A binder for this site on a B3 domain-containing protein from Forsythieae had to deal with mixed chemistry. Aromatic and aliphatic side chains, which gain from being shielded from water, lay beside lysines and arginines, which are costly to bury without a polar partner. The binder was a nanobody, and both chains are numbered sequentially here, without an antibody numbering scheme. All structures, and every gain or loss in binding, came from computation rather than experiment.

The target sequence was: MDTDQGKNIVLLGDKPLAAEFHRQSFFKVLLCDANFEQVRIPSGFLLHAQVTEEPFGVRTLTGPSGHKWKVKLSIEGKNIYIKDGWQRFYRENSLKDYDFLVFRQCGNFNFDVQIFDKRGVEKTNR

The starting nanobody was: QVQLQESGGGLVQPGGSLRLSCSASGSVSGIVMMGWYRQALGKQRELVANIEIDGDTNYIDSVKGRFTISRDNAKNMVYLQMNSLKPEDTAVYFCNAVQFLLYPREHLDIYWGQGTQVTVSS

The two are predicted to dock like this:
């Protein structure tokens, strides 16, 4: 019987999205009109993430090929957004409506990012 | 399969308000996002607002401050409160849901309601 937890991380591809030990993760379905400018880090992730630094400064998104994009976080009230540099990540990974991403924490506010199309096929930088 | 049913559309004067409702029924496990799109006559369907499973909301600029999206997860309902309506808000409004499924592989199914007409008469 399915649970109503709603925030459970599901399996994608050959690797479980949330089964890696001790790595906090979050999932985003992309819409250009909503997410081209920025992506909010979910409050559920922030509640459980163990961070030792303030969210300021340059952070790294590591894409599927190991390429790294530098981003900066923006704080608006209680919300933390990935903002400066995100549009470059969006364009250079050819992100499209209904692509979905898994962000996996790599210490503080640095992330490994897996990218899938809506059919669940992982997109790689080629 | 997910069925979406909209209600609450109608005719309203400029400056007025309407509240749209959308219920999701059927196999609703795995819905990760719901939202509202609109399509004016002769134009492409555009996002208006969405709400993600974690409560994060997004709005297009033309409706910020006037429209509010909200949800009741226990009832699988999403609402759009539309205030300060303008003639350019006239459109058919469609409920949308995005469901994340695991079988046969992880993928998204995308569902649309039949639409409800909103007319703001000048």
């Amino acid at each position: 019987m399915d649970t109503d937890q709603g925030k459970n991380i599901v399996l994608l591809g050959d690797k479980p999205l949330a089964a890696e030990f001790h790595r906090q993760s979050f999932f985003k379905v992309l819409l250009c009109d909503a997410n081209f400018e920025q992506v909010r880090i979910p409050s559920g992730f922030l509640l459980h993430a163990q961070v030792t630094e303030e969210p300021f400064g340059v952070r790294t998104l590591t894409g599927p090929s190991g390429h790294k994009w530098k981003v900066k976080l923006s704080i608006e009230g209680k919300n933390i957004y990935i903002k400066d540099g995100w549009q470059r990540f969006y364009r250079e990974n050819s992100l499209k409506d209904y692509d979905f991403l898994v962000f996996r924490q790599c210490g503080n506010f640095n992330f490994d990012v897996q990218i899938f199309d809506k059919r669940g096929v992982e997109k790689t930088n080629r | 399969q997910v069925q979406l049913q909209e209600s609450g559309g109608g005719l309203v004067q400029p400056g007025g308000s309407l509240r749209l409702s959308c219920s999701a029924s059927g196999s609703v496990s795995g819905i990760v996002m719901m939202g509202w799109y609109r399509q004016a006559l002769g134009k492409q369907r555009e996002l208006v607002a969405n709400i993600e499973i974690d409560g994060d909301t997004n709005y297009i600029d033309s409706v910020k401050g006037r429209f509010t999206i909200s949800r009741d997860n226990a009832k699988n309902m999403v609402y759009l409160q539309m205030n300060s309506l303008k003639p350019e808000d006239t459109a058919v409004y469609f409920c949308n849901a995005v469901q994340f499924l695991l079988y046969p592989r992880e993928h998204l199914d995308i569902y649309w309601g039949q639409g409800t007409q909103v007319t703001v008469s000048s």

In the starting model, the nanobody's CDR3 covered the target's strand residues Phe27, Val29, Tyr98 and Phe100 and ran along the loop containing Lys118 and Arg119. Acidic residues in CDR2 faced the target's Lys28 and Arg40, while CDR1 and the framework added contacts around Leu31, Ala34 and Tyr98. Each mutant was made from, and compared with, the current lead, which at first was this starting design.

With D56G/L108M, predicted affinity fell sharply. The binder's Asp56, in CDR2, had formed salt bridges with the target's Lys28 and Arg40. Its Leu108, in CDR3, had nestled against the target's Val29, Tyr98, Phe100 and Lys118, with a main-chain hydrogen bond to that lysine. The mutant could not be placed reliably on the target. Glycine removed a charge and methionine replaced a branched side chain with a more flexible one, so either could have been responsible.

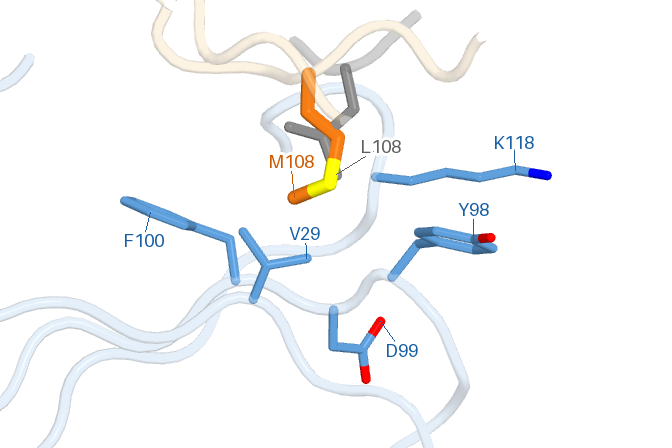
L108M is shown near the target's Val29, Tyr98, Phe100 and Lys118, with the old side chain in gray, the new one in orange and target residues in blue. In every panel, a dashed line is a polar contact in that particular model; a bond that most other predictions lack is treated as absent in the text.

E52W made the modelled interface deteriorate severely. Glu52, in the binder's CDR2, had paired with the target's Lys28, and with tryptophan there the prediction settled on no trustworthy binding mode. A bulky, neutral ring could not replace that salt bridge and may also have crowded the site.

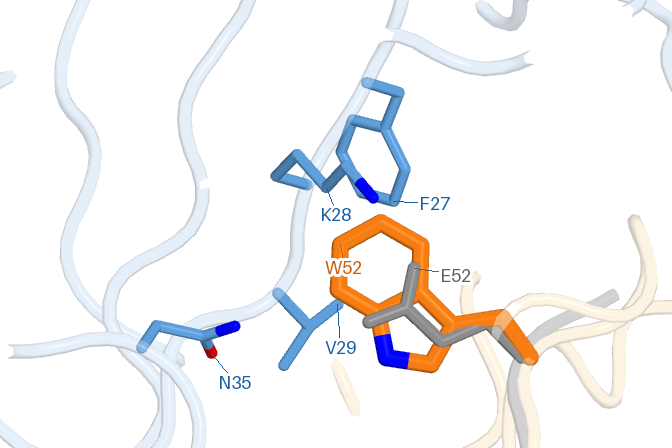
E52W, laid onto the earlier design's pose, is shown with the target's Phe27, Lys28, Val29 and Asn35.

E52K also brought a steep fall in predicted affinity, again leaving the docking uncertain. It put a positive charge where the binder's glutamate had met the target's Lys28, probably turning attraction into repulsion. The simplest inference from both substitutions was that this position needed its carboxylate.

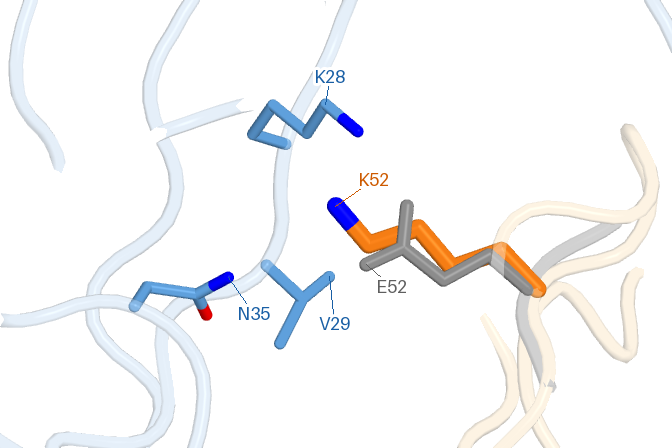
E52K, superimposed on the earlier design's pose, is shown with the target's Lys28, Val29 and Asn35.

After L102F, predicted affinity was essentially unchanged, and the starting design remained the current lead. Leu102, in CDR3, had rested on the target's Val10, whereas phenylalanine found no consistent partner. The binder's Phe100 also left Val10, and its Glu106 lost a main-chain hydrogen bond to the target's Gly120. These contacts apparently contributed little.

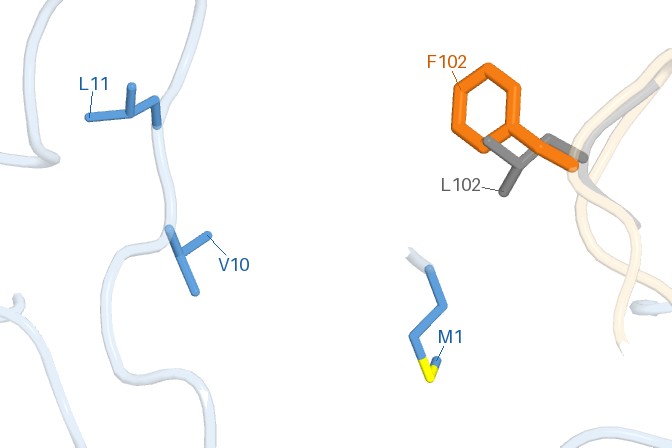
L102F is shown with the target's Met1, Val10 and Leu11.

E106Q raised predicted affinity and became the current lead. The CDR3 glutamate had touched the target's Leu11 and made the main-chain bond to Gly120. Glutamine instead hydrogen-bonded to the backbone of the target's Leu12 and Gly13 and packed against those residues and the target's Phe100. The binder's own Phe100 gained contact with Leu11. An amide can donate as well as accept hydrogen bonds and is easier to bury than a carboxylate, which may have suited this largely nonpolar spot.

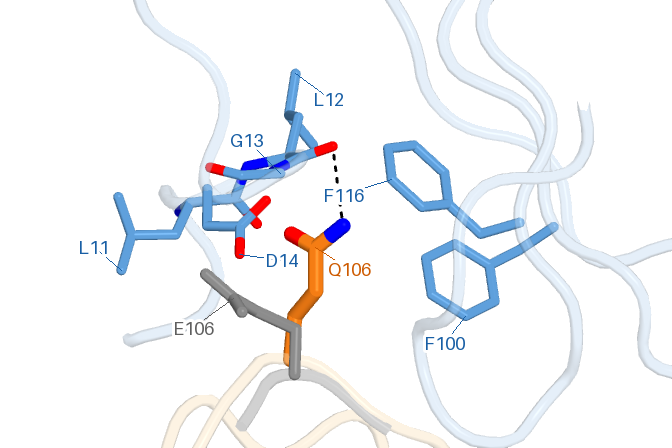
E106Q is shown with the target's Leu11, Leu12, Gly13 and Phe100.

F100T caused a large deterioration of the modelled interface. The binder's Phe100, in CDR3, had lain against the target's Leu11, Phe27 and Phe100, and the threonine mutant had no dependable docked arrangement. A short, partly polar side chain was probably unable to cover the hydrophobic surface that the ring had shielded.

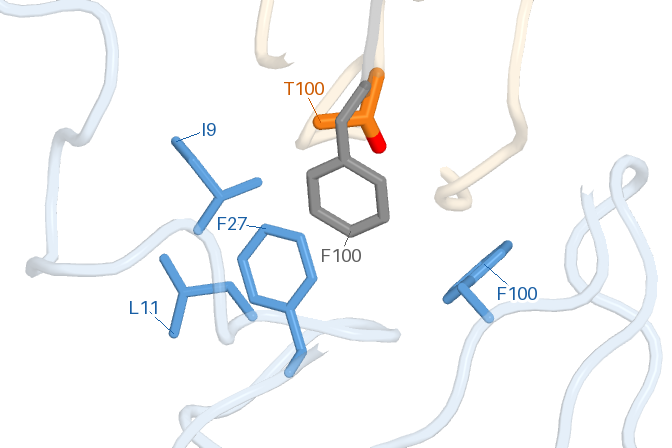
F100T is shown with the target's Ile9, Leu11, Phe27 and Phe100.

Predicted affinity dropped far below that of the current lead with H107R/L108I. In CDR3, His107 had packed against the target's Arg119, but arginine only grazed that loop and the target's Phe100. Ile108 still reached the target's Val29, Phe100 and Lys118, yet lacked leucine's contact with Tyr98 and its main-chain bond to Lys118. The binder's Phe100 also lost Leu11. Added positive charge beside a basic loop and branching closer to the backbone were both plausible causes, and this mutant could not separate them.

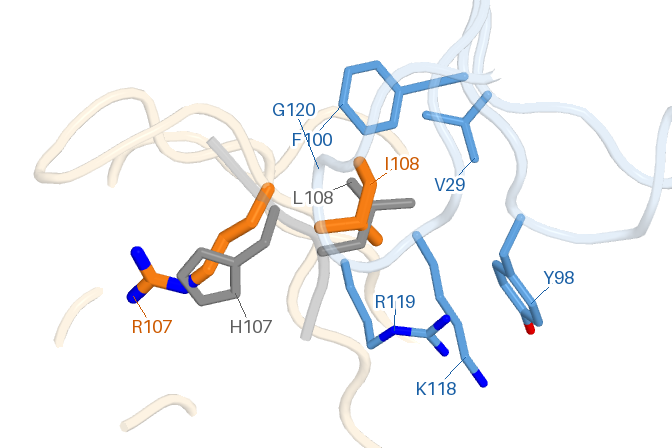
H107R/L108I is shown with the target's Val29, Tyr98, Phe100, Lys118 and Arg119.

The modelled interface improved with N58Q, which joined E106Q in the current lead. This CDR2 residue packed on the target's Ala34 both before and after gaining an extra methylene group. Elsewhere, the framework's Tyr37 lost its hydrogen bond to the target's Tyr98, the framework's Leu47 left Leu31, and the binder's Phe100 left Leu11. The contacts therefore did not explain the gain.

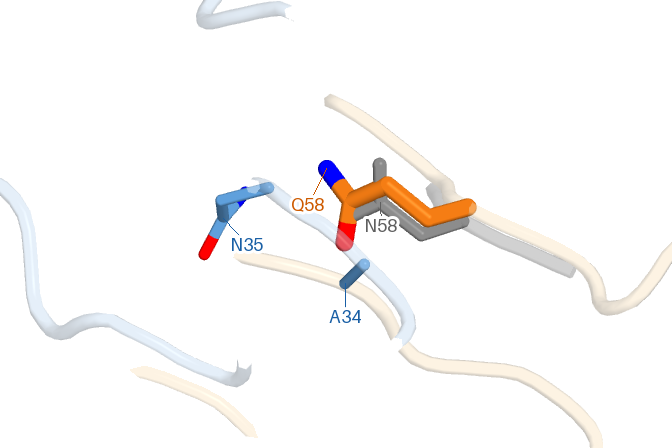
N58Q is shown with the target's Ala34 and Asn35.

V32Y/Q58Y produced a rise in predicted affinity, and both tyrosines were carried forward. In CDR1, Val32 had touched the target's Phe27, and tyrosine extended that contact to Val29. In CDR2, Tyr58 kept the contact with the target's Ala34, packed on Asp33 and hydrogen-bonded to its backbone, while the binder's Leu47 withdrew from Asp33. Both rings seemed to cover surface beyond the reach of the smaller residues, although this result alone could not divide the credit.

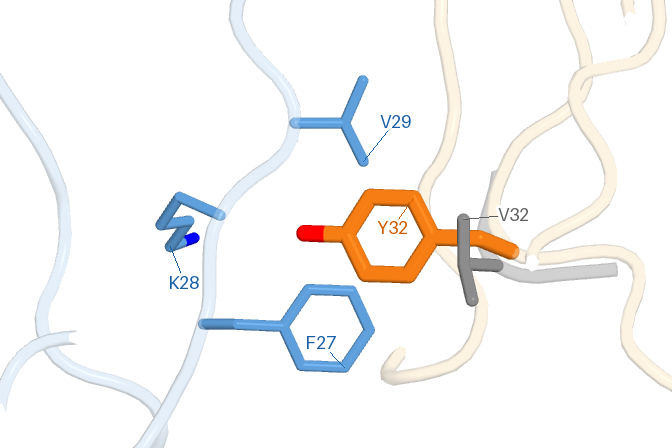
V32Y is shown with the target's Phe27, Lys28 and Val29.

For Y58D/F100Q, predicted affinity fell. The binder's Asp58 touched only Ala34, giving up tyrosine's packing and hydrogen bond at the target's Asp33. Gln100 kept the contact with the target's Phe27 but not with its Phe100. The binder's Asp54 also lost its salt bridge to Arg40. New contacts, from the binder's Tyr32 to the Phe27 backbone and from Leu47 to Leu31 and Asp33, did not compensate. The loss of either ring, or a new negative charge near Asp33, could have contributed.

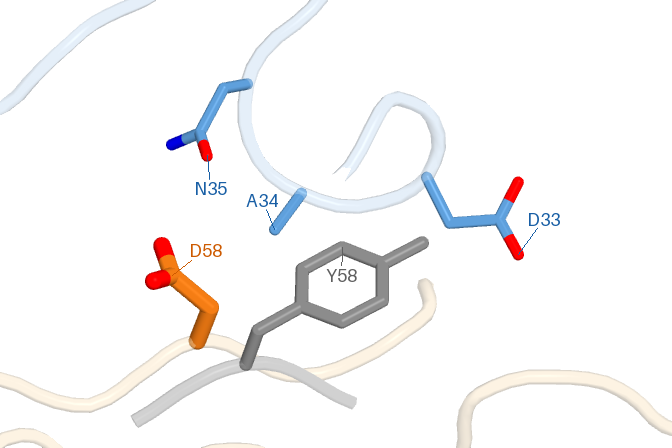
Y58D is shown with the target's Asp33, Ala34 and Asn35.

Under Y58N/F100L, the modelled interface deteriorated greatly. The binder's Asn58 retained only Ala34, and its Leu100 reached the target's Phe27 but not the target's Phe100. The nanobody shifted on the target, bringing Leu47 onto Asp33 and Ala34 and Arg105 onto Gly120, while separating the binder's Asn50 from Leu31 and its Asp54 from Arg40. Leucine preserved hydrophobicity without reproducing the ring's contacts, but its effect was entangled with the change at position 58.

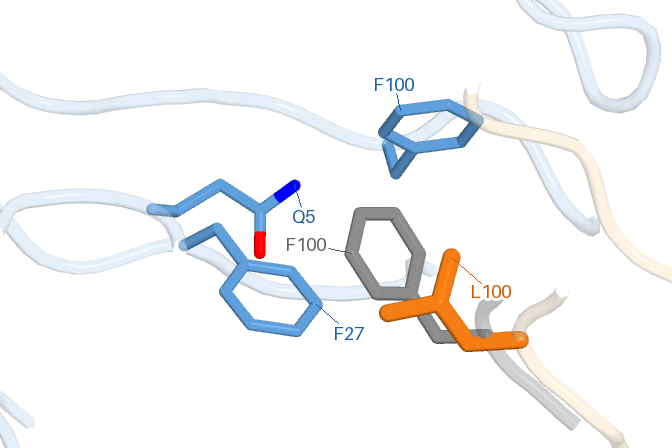
F100L is shown with the target's Gln5, Phe27 and Phe100.

H107D lowered predicted affinity by a wide margin. Aspartate packed on the target's Arg119 as histidine had, and the binder's Gln106 even gained a main-chain hydrogen bond to Gly120, so the contacts offered no clear explanation. An acid might seem a natural partner for this basic loop, but no salt bridge appeared. Perhaps histidine's flat, mostly neutral ring suited the arginine better than an unpaired charge did.

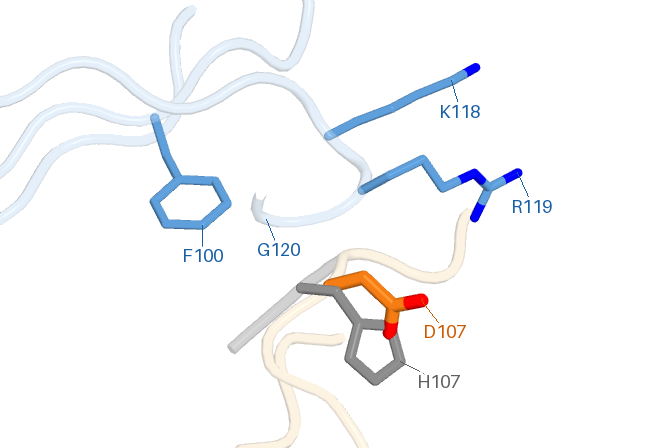
H107D is shown with the target's Phe100, Lys118, Arg119 and Gly120.

Y32F/L108F led to a large fall in predicted affinity. The binder's Tyr32 had covered the target's Phe27 and Val29, and its Leu108 had sat among Val29, Tyr98, Phe100 and Lys118. No convincing complex emerged for the mutant. A rigid ring may have been too large for the space around position 108, though the hydroxyl at position 32 had been removed at the same time.

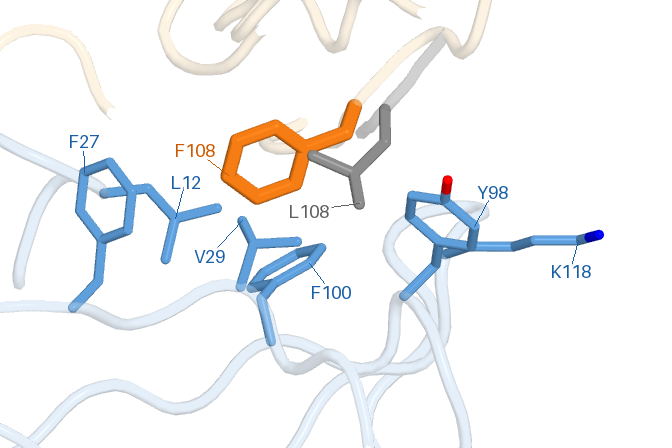
L108F is shown with the target's Phe27, Val29, Tyr98, Phe100 and Lys118.

With Y32F alone, the modelled interface deteriorated. Phenylalanine packed on the target's Phe27 and Val29 just as tyrosine had, so the hydroxyl appeared useful for a reason the contacts did not reveal. The decline was smaller than in the double mutant, which suggested that Phe108 had added damage of its own.

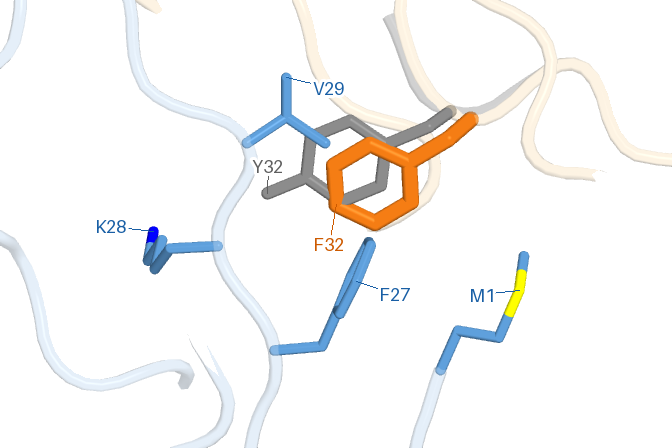
Y32F is shown with the target's Phe27, Lys28 and Val29.

Y58N, which restored the starting residue, made predicted affinity fall steeply. Asparagine kept the contact with the target's Ala34 but lost the packing and backbone hydrogen bond at Asp33. The binder's Leu47 moved back onto Asp33, and its Asn50 left Leu31. This isolated the value of Tyr58, probably a matter of its reach and hydroxyl group. It also meant that the large decline of Y58N/F100L could not be pinned on leucine.

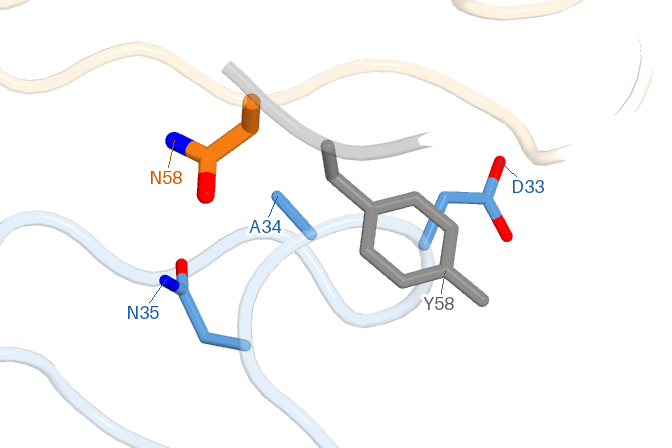
Y58N is shown with the target's Asp33, Ala34 and Asn35.

The best design carried V32Y/N58Y/E106Q relative to the start, with far higher predicted affinity and a confidently modelled interface. In that model, the binder's Gln106 packed on the target's Phe100 without its earlier bonds to Leu12 and Gly13, and the binder's Arg105 hydrogen-bonded to the backbone of Arg119.

Its sequence was: QVQLQESGGGLVQPGGSLRLSCSASGSVSGIYMMGWYRQALGKQRELVANIEIDGDTYYIDSVKGRFTISRDNAKNMVYLQMNSLKPEDTAVYFCNAVQFLLYPRQHLDIYWGQGTQVTVSS

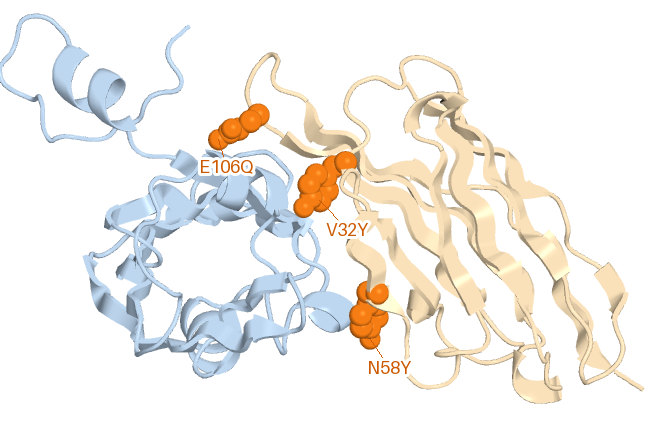
The whole final complex is shown with the target in pale blue, the binder in pale orange and the side chains that differ from the start as orange spheres.

Overall, the predictions favored a binder that covered the target's Phe27, Val29, Tyr98 and Phe100 with well-fitted side chains: tyrosine at binder position 32, phenylalanine at 100 and leucine at 108, although Leu108 was only ever changed alongside another residue. They favored acidic CDR2 residues facing the target's Lys28 and Arg40, with the clearest evidence for Glu52. Tyrosine at 58 was preferred against the target's Asp33 and Ala34, neutral glutamine over glutamate at 106, and histidine at 107 beside Arg119. The changes to avoid, by these predictions, were a bulky or positive residue at 52, a small polar one at 58 or 100, loss of the hydroxyl at 32, aspartate at 107 and probably a ring at 108.